# Designing a nanobody against a DUF3572 protein

The site on this DUF3572 domain-containing protein from Hyphomicrobiales poses a mixed chemical problem. Its helices expose leucine, methionine and valine among polar and acidic groups, while a tryptophan-bearing tail lies alongside. A binder has to cover the nonpolar surface without stranding hydrogen-bonding groups away from water.

Target sequence: MTPEAAETLALEAISFIAGDEDLVAGLFDQTGMGVDELRDALGNADTVGQTLAGVLDYLLMNDEWVLNFAEQVNIAPEKVLSARVALPGGQHWGSI

Starting nanobody (VHH): EVQLVESGGGLVQPGGSLRLSCAASGYLVRYFDMGWYRQAPGKGREFVAAIEVLGTLIYADSVKGRFTISRDNSKNTVYLQMNSLRAEDTAVYYCAAPEPFNPDDFYWGQGTQVTVSS

The predicted pose of the binder on its target:
Amino acid sequence: MTPEAAETLALEAISFIAGDEDLVAGLFDQTGMGVDELRDALGNADTVGQTLAGVLDYLLMNDEWVLNFAEQVNIAPEKVLSARVALPGGQHWGSI
Amino acid sequence: EVQLVESGGGLVQPGGSLRLSCAASGYLVRYFDMGWYRQAPGKGREFVAAIEVLGTLIYADSVKGRFTISRDNSKNTVYLQMNSLRAEDTAVYYCAAPEPFNPDDFYWGQGTQVTVSS
């Protein structure tokens, strides 16, 4: 999946989350963000990529969410992980 | 709620083997990189091993060739097979799962004690 297609899918995932009161509340509870903080992060070129990646990570925490999203946007559920892999960000493994 | 539960620790003689398990709930091990860390008394948490979502395995130099990380997606569980154990492997072992939006932060289990002693 191209980075551009992955970004498009992540934006669709935001719309999916925003359409469900419980999902949007869970996202804000988990991140400590509100609507304004999310909007600011998405509008900043330095943070948008990692924010989109975080949105997909949130969705990937639950199989039912992944399946419902994939059905809504008419894609194979495996494409959600493919999109996440195409976005920037990885783990830095080192002593803490 | 994310929960990581480590098990399989215990007392073992030098040269022995143990298999650690990390059972996850509220978190799907097949979608995320997963890791093991360890902490000896009075020290910080030391990286041990990781399995990346695409299957890449990463080991600390001190455990290469002795430890093997693996994952069973059907059981939502990550494993650490520890062979040829040494006294310096004595520590509490922790499973680590990345937090969404915070790539350098982890959910942690409560840990399982591994003691290697004569």

Everything said here about structures and binding comes from computational prediction, not measurement. Numbering is sequential along each chain rather than by an antibody scheme. Each mutant is built from and compared with the incumbent, the best design so far.

## Asp33→Phe

Following Asp33→Phe, the target is predicted to be bound far worse than by the starting design. The binder's Asp33, in CDR1, rests against Gln91 and Trp93 of the target's tail. The mutant has no reliable modelled pose, but a bulky ring plausibly crowds a space suited to a short, polar side chain.

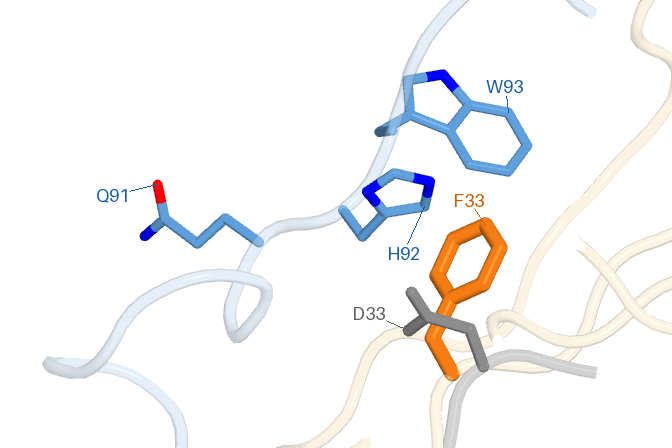
Asp33→Phe near target Gln91, His92 and Trp93, with the old side chain gray, the new one orange and target residues blue. Throughout, dashed lines are the polar contacts of just the one model drawn; the description keeps to bonds found in a majority of the models.

## Tyr107→Ala

Once Tyr107→Ala is introduced, the predicted interaction weakens sharply. This CDR3 tyrosine hydrogen-bonds to target Gln30 and lies against Met61. A methyl group can supply neither the hydrogen bond nor the broad face, which may be why no dependable complex emerges.

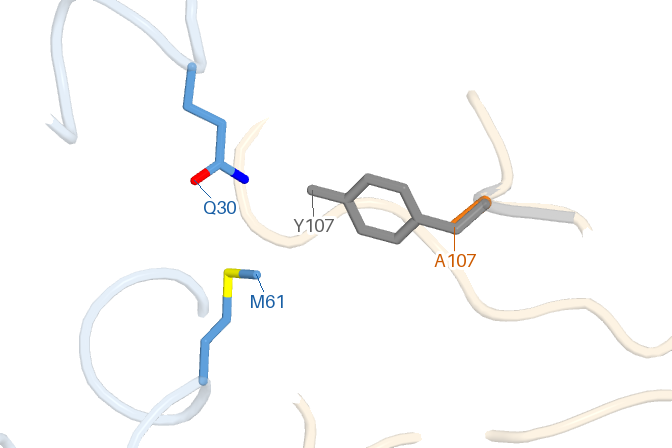
Tyr107→Ala, overlaid on the incumbent's pose, with target Gln30 and Met61.

## Asp33→Glu, Pro103→Ser and Phe106→Leu

In simulations, the mutant combining Asp33→Glu, Pro103→Ser and Phe106→Leu is predicted to bind far less favorably than the incumbent. Glutamate lengthens the acid beside target Gln91 and Trp93. In CDR3, serine replaces a rigid proline whose backbone bonds to target Gln91, and leucine removes a ring touching target Trp93 and Ile96. All three alter the surface facing the tail, but with the pose uncertain, none can be singled out.

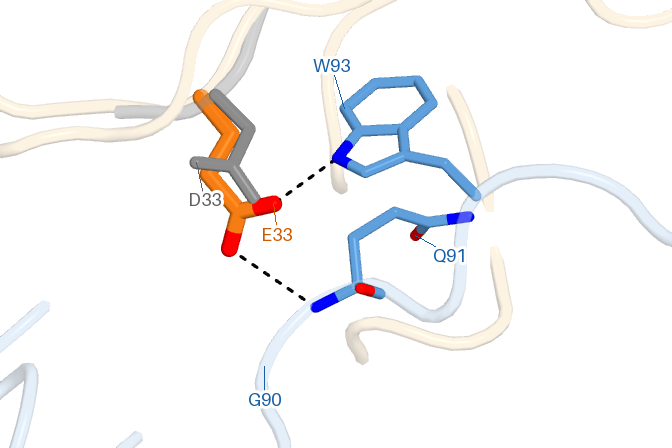
Asp33→Glu with target Gly90, Gln91 and Trp93.

## Arg30→Tyr, Val53→Ser and Pro100→Arg

Together, Arg30→Tyr, Val53→Ser and Pro100→Arg are expected to impair binding severely, and the complex cannot be modelled with confidence. The binder's Arg30 forms a salt bridge with target Asp63, which tyrosine cannot replace. Its Val53, in CDR2, meets target Leu81, a poor partner for serine. Its Pro100, in CDR3, nestles among target Gln30, Asp57, Tyr58 and Met61, where arginine may be too long. Any of these could contribute.

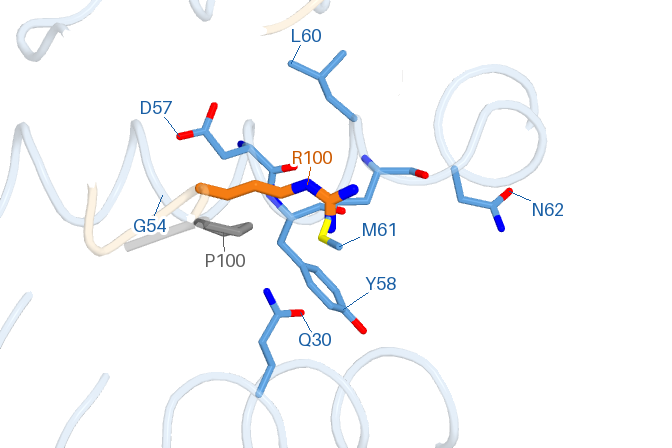
Pro100→Arg, overlaid on the incumbent's pose, with target residues including Gln30, Asp57, Tyr58 and Met61.

## Tyr31→Asn

What Tyr31→Asn produces is tighter predicted binding, and this mutant becomes the incumbent. The CDR1 tyrosine touches target Leu60 and Leu81 and hydrogen-bonds to Asp63. Asparagine gives up the latter two partners, but stays against Leu60 and bonds to its backbone. The binder's Tyr27 also comes to rest on target Met61. A short amide may let the loop settle closer to the helix.

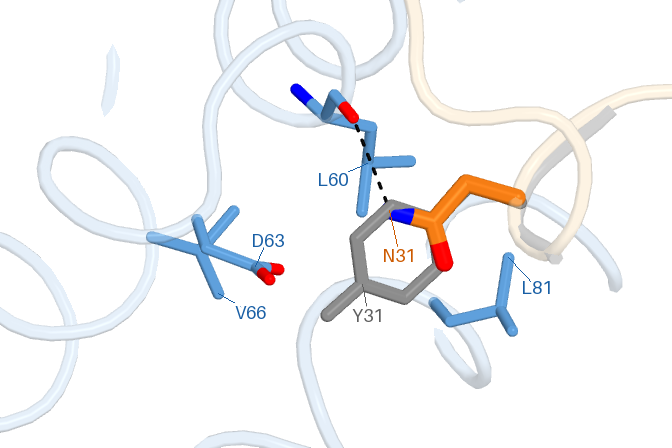
Tyr31→Asn with target Leu60, Asp63, Val66 and Leu81.

## Phe101→Tyr

Following Phe101→Tyr, the target is expected to be bound much worse than by the incumbent. This CDR3 phenylalanine occupies a largely nonpolar pocket lined by target Leu27, Thr31, Met33, Thr51, Gly54 and Val55. The mutant yields no trustworthy pose. Its only addition is a hydroxyl, so the pocket probably lacks either room or a hydrogen-bond partner for that group.

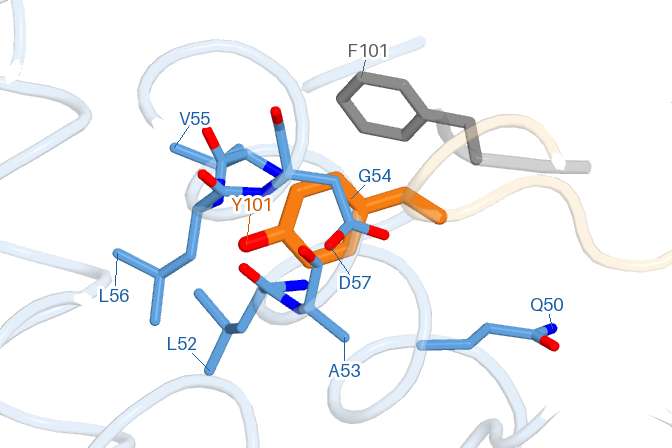
Phe101→Tyr, overlaid on the incumbent's pose, with target residues including Gly54 and Val55.

## Phe32→Pro

Once Phe32→Pro is introduced, the modelled interaction weakens greatly and the pose becomes uncertain. The CDR1 ring lies across target Asp57, Leu60 and Met61. Proline lacks that reach, removes a backbone NH and restricts the loop's shape, any of which could unseat CDR1.

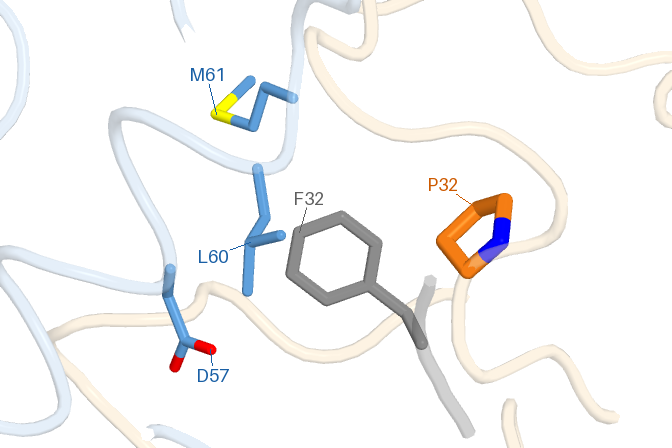
Phe32→Pro, overlaid on the incumbent's pose, with target Asp57, Leu60 and Met61.

## Leu28→Ala

In simulations, the Leu28→Ala mutant is predicted to bind more favorably and takes over as incumbent, retaining Asn31. The CDR1 leucine leans on target Met61, Asn62 and Asp63. With alanine, those contacts give way to a hydrogen bond between the binder's backbone and that of Met61. Trimming the side chain apparently lets the main chains meet.

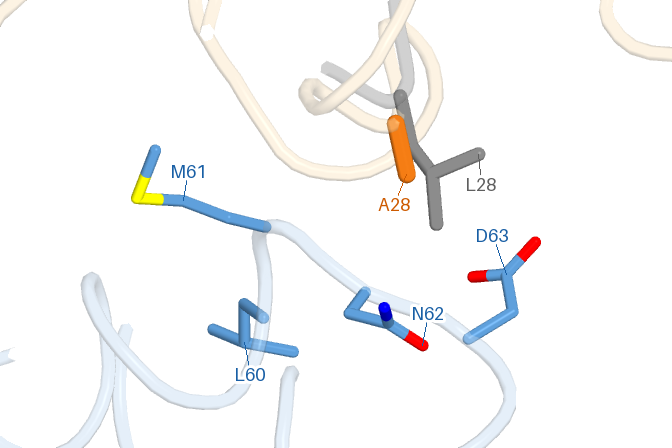
Leu28→Ala with target Leu60, Met61, Asn62 and Asp63.

## Phe32→His, Glu99→Ile and Asp104→Gly

The combination of Phe32→His, Glu99→Ile and Asp104→Gly is predicted to improve binding, and all three mutations join the incumbent. Histidine keeps a ring against target Leu60 and Met61 while adding a hydrogen bond to the backbone of Asp57. Neither CDR3 acid has a lasting target contact beforehand. Their replacements differ: Ile99 sits against target Thr31, whereas Gly104 only grazes Gln91.

Elsewhere, the binder's Pro100 reaches target Thr31, and its Asn102 bonds to that threonine's backbone. The backbone of framework Phe47 bonds to target Ser95, while binder Asp33 loses touch with Gln91. Shedding two negative charges near an acidic target may also help, but the credit belongs to the set.

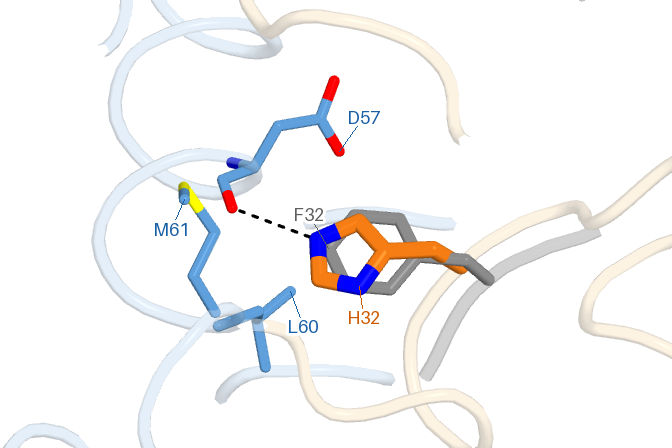
Phe32→His with target Asp57, Leu60 and Met61.

## Gly35→Asn, Pro100→Glu and Tyr107→Glu

What Gly35→Asn, Pro100→Glu and Tyr107→Glu produce together is much weaker predicted binding, with no credible pose. Asparagine adds bulk where the binder's Gly35 brushes target Trp93. One glutamate replaces the proline fitted against target Thr31, Asp57, Tyr58 and Met61, risking repulsion from Asp57. The other removes the ring on target Gln30 and Met61, a loss already costly with alanine. Their separate shares are unknown.

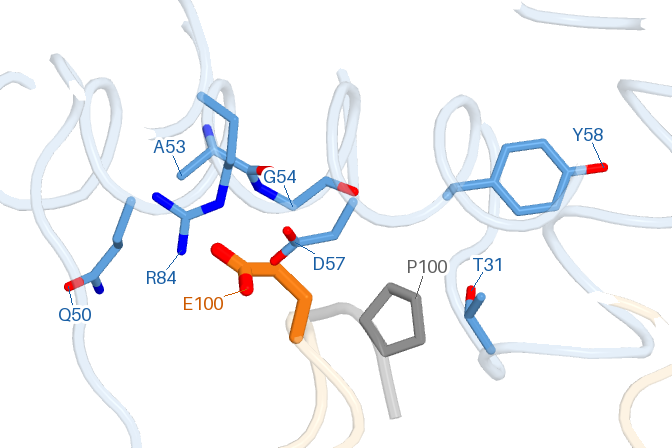
Pro100→Glu, overlaid on the incumbent's pose, with target residues including Thr31, Asp57 and Tyr58.

## Ile99→Leu

Following Ile99→Leu, the target is predicted to be bound worse than by the incumbent. Leucine does not sustain isoleucine's contact with target Thr31, and binder Asn102 loses its bond to the Thr31 backbone. Since the side chains are isomers, shape is the likely cause: branching next to the backbone may position both the side chain and the loop.

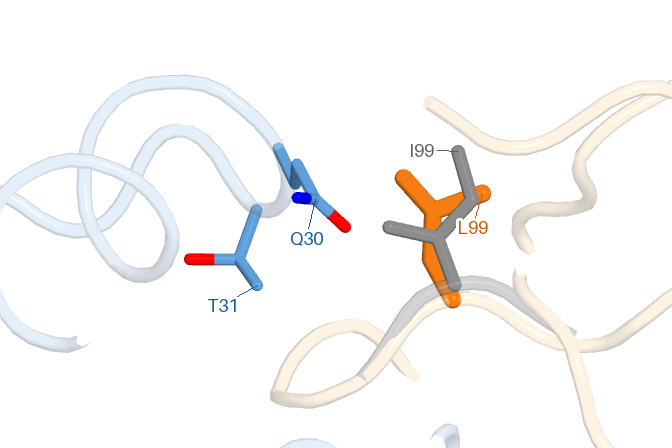
Ile99→Leu with target Gln30 and Thr31.

## Ala28→Pro, Leu54→Gly and Asp105→Asn

Once Ala28→Pro, Leu54→Gly and Asp105→Asn are introduced, the computed interaction weakens. Proline, which has no backbone NH, touches target Met61 without alanine's hydrogen bond. Glycine nearly abandons the CDR2 leucine's contact with target Val85, though binder Val53 now reaches it. Asn105 skims target Gln91, where the CDR3 aspartate had no steady partner.

The binder's His32 also shifts its hydrogen bond from the backbone of target Asp57 to that of Leu60, and its Tyr107 stops packing against Gln30. The losses plausibly outweigh the gains, though no mutation is isolated.

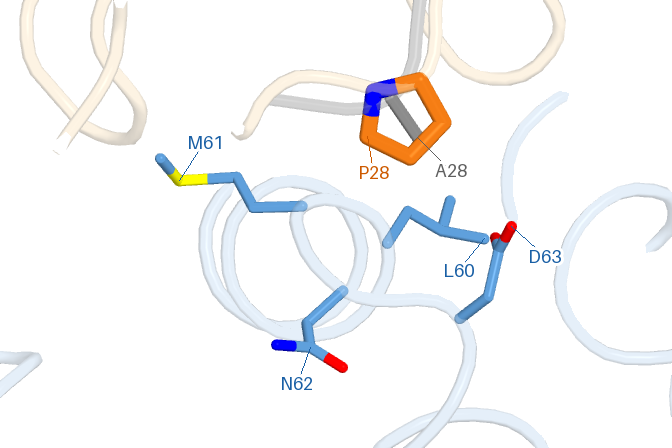
Ala28→Pro with target Leu60, Met61, Asn62 and Asp63.

## Val53→Pro

In simulations, the Val53→Pro mutant is predicted to bind about as favorably as the incumbent, which keeps its valine. Both compact, nonpolar residues touch target Leu81, so they seem to do the same job. The binder's Asp33 regains contact with target Gln91, to no evident advantage.

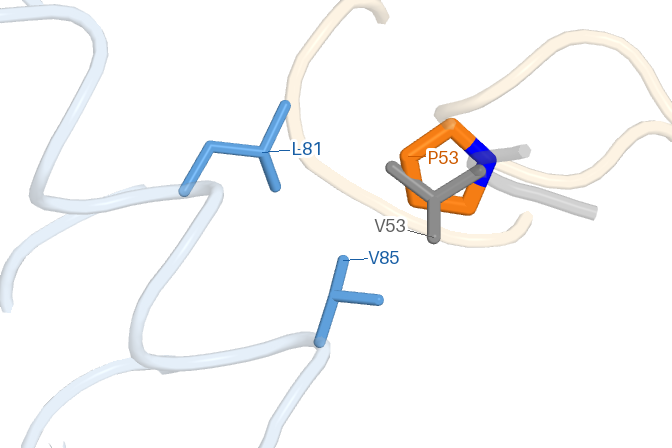
Val53→Pro with target Leu81 and Val85.

## Gly26→Pro, Ala28→Gly and Pro98→Asn

Combining Gly26→Pro, Ala28→Gly and Pro98→Asn is expected to impair binding heavily, leaving the pose unresolved. In CDR1, proline stiffens a position at the fringe of target Met61, and glycine loosens the one bonded to its backbone. In CDR3, asparagine replaces a proline resting on target Gln91. Altered loop geometry is a reasonable but unconfirmed explanation.

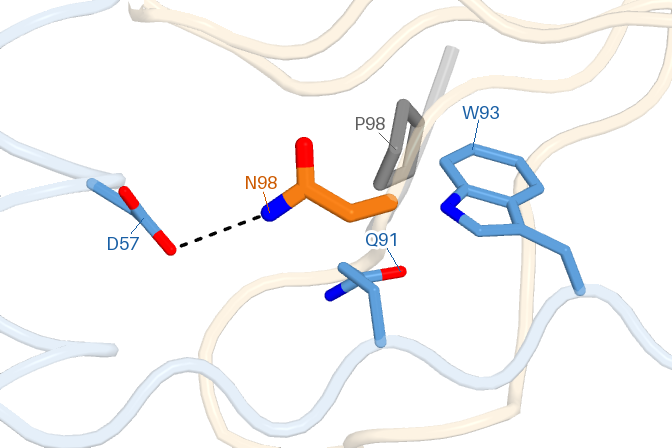
Pro98→Asn with target Asp57, Gln91 and Trp93.

## Phe101→Ile

What Phe101→Ile produces is weaker predicted binding. Isoleucine still touches target Thr31, Met33 and Gly54, but misses Leu27, Thr51 and Val55. The binder's Ile99 and Pro100 also slip off target Thr31. Its Tyr107 switches its hydrogen bond from the backbone of target Gln30 to the side chain, and its His32 gains packing on Asp57. Isoleucine seems to underfill the pocket, a milder penalty than tyrosine's hydroxyl.

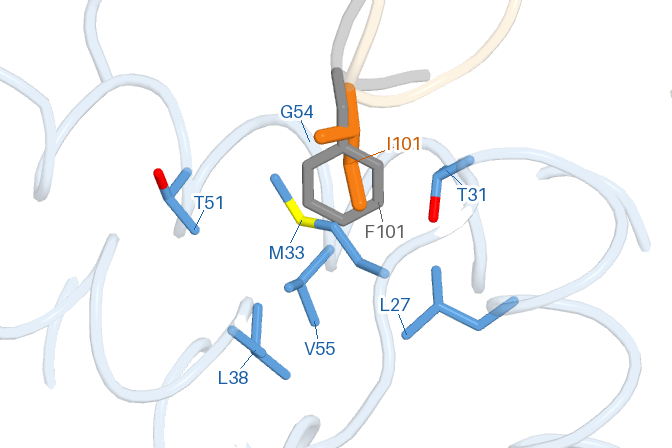
Phe101→Ile with target Leu27, Thr31, Met33, Leu38, Thr51, Gly54 and Val55.

## Gly26→Tyr

Following Gly26→Tyr, the target is expected to be bound about as well as by the incumbent, so glycine stays. Either residue makes only glancing contact with target Met61. At this edge of CDR1, the ring probably finds little to engage.

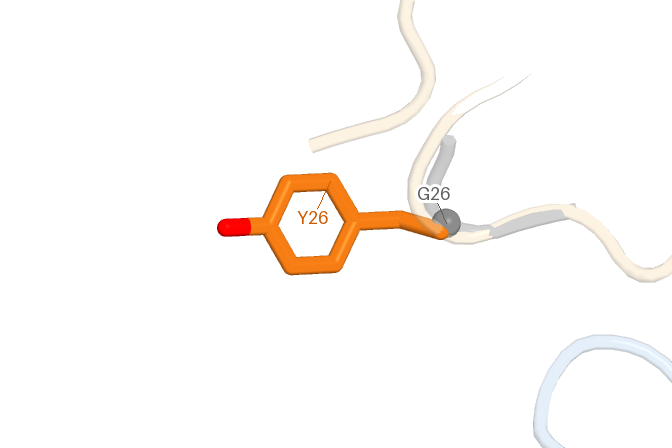
Gly26→Tyr, with no target residue near enough to be drawn.

## The best design

The best design carries Leu28→Ala, Tyr31→Asn, Phe32→His, Glu99→Ile and Asp104→Gly. It is predicted to bind far better than the starting nanobody, with a confidently modelled interface.

Final sequence: EVQLVESGGGLVQPGGSLRLSCAASGYAVRNHDMGWYRQAPGKGREFVAAIEVLGTLIYADSVKGRFTISRDNSKNTVYLQMNSLRAEDTAVYYCAAPIPFNPGDFYWGQGTQVTVSS

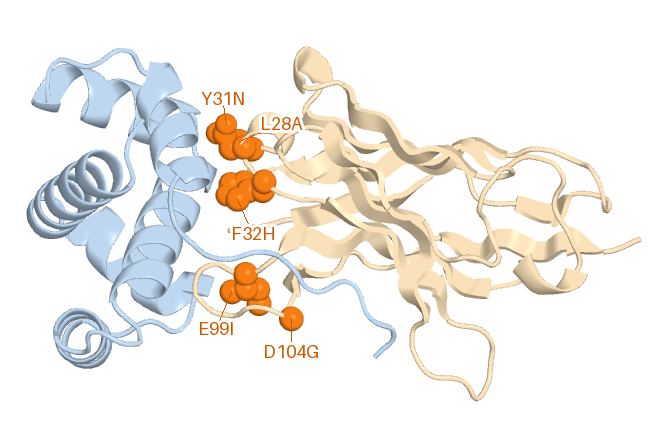
The final complex, with the target pale blue, the binder pale orange and side chains differing from the start as orange spheres.

## What this target wants

In CDR3, the predictions favor phenylalanine at binder position 101, filling the nonpolar pocket, isoleucine at 99 against target Thr31, and tyrosine at 107 across target Gln30 and Met61. Pro100 sits centrally, although it is only ever replaced alongside other mutations.

In CDR1, they favor compact residues that permit hydrogen bonds to the target's backbone: Ala28 to Met61 and Asn31 to Leu60. The binder's His32 bonds similarly to target Asp57, though its benefit is not isolated, and its Arg30 pairs with target Asp63. In CDR2, valine or proline suits position 53, and Leu54 covers target Val85.

The target's tail, notably Trp93 and Ile96, is held by binder Asp33, Ala50 and Phe106 together with framework Tyr37, Arg45, Phe47 and Trp108. These framework contacts persist but are untested.

The predictions argue against a hydroxyl or a smaller branched side chain at binder position 101, leucine at 99, proline at 32, phenylalanine at 33, and removing the ring at 107. Extra bulk at 26 brings no predicted gain.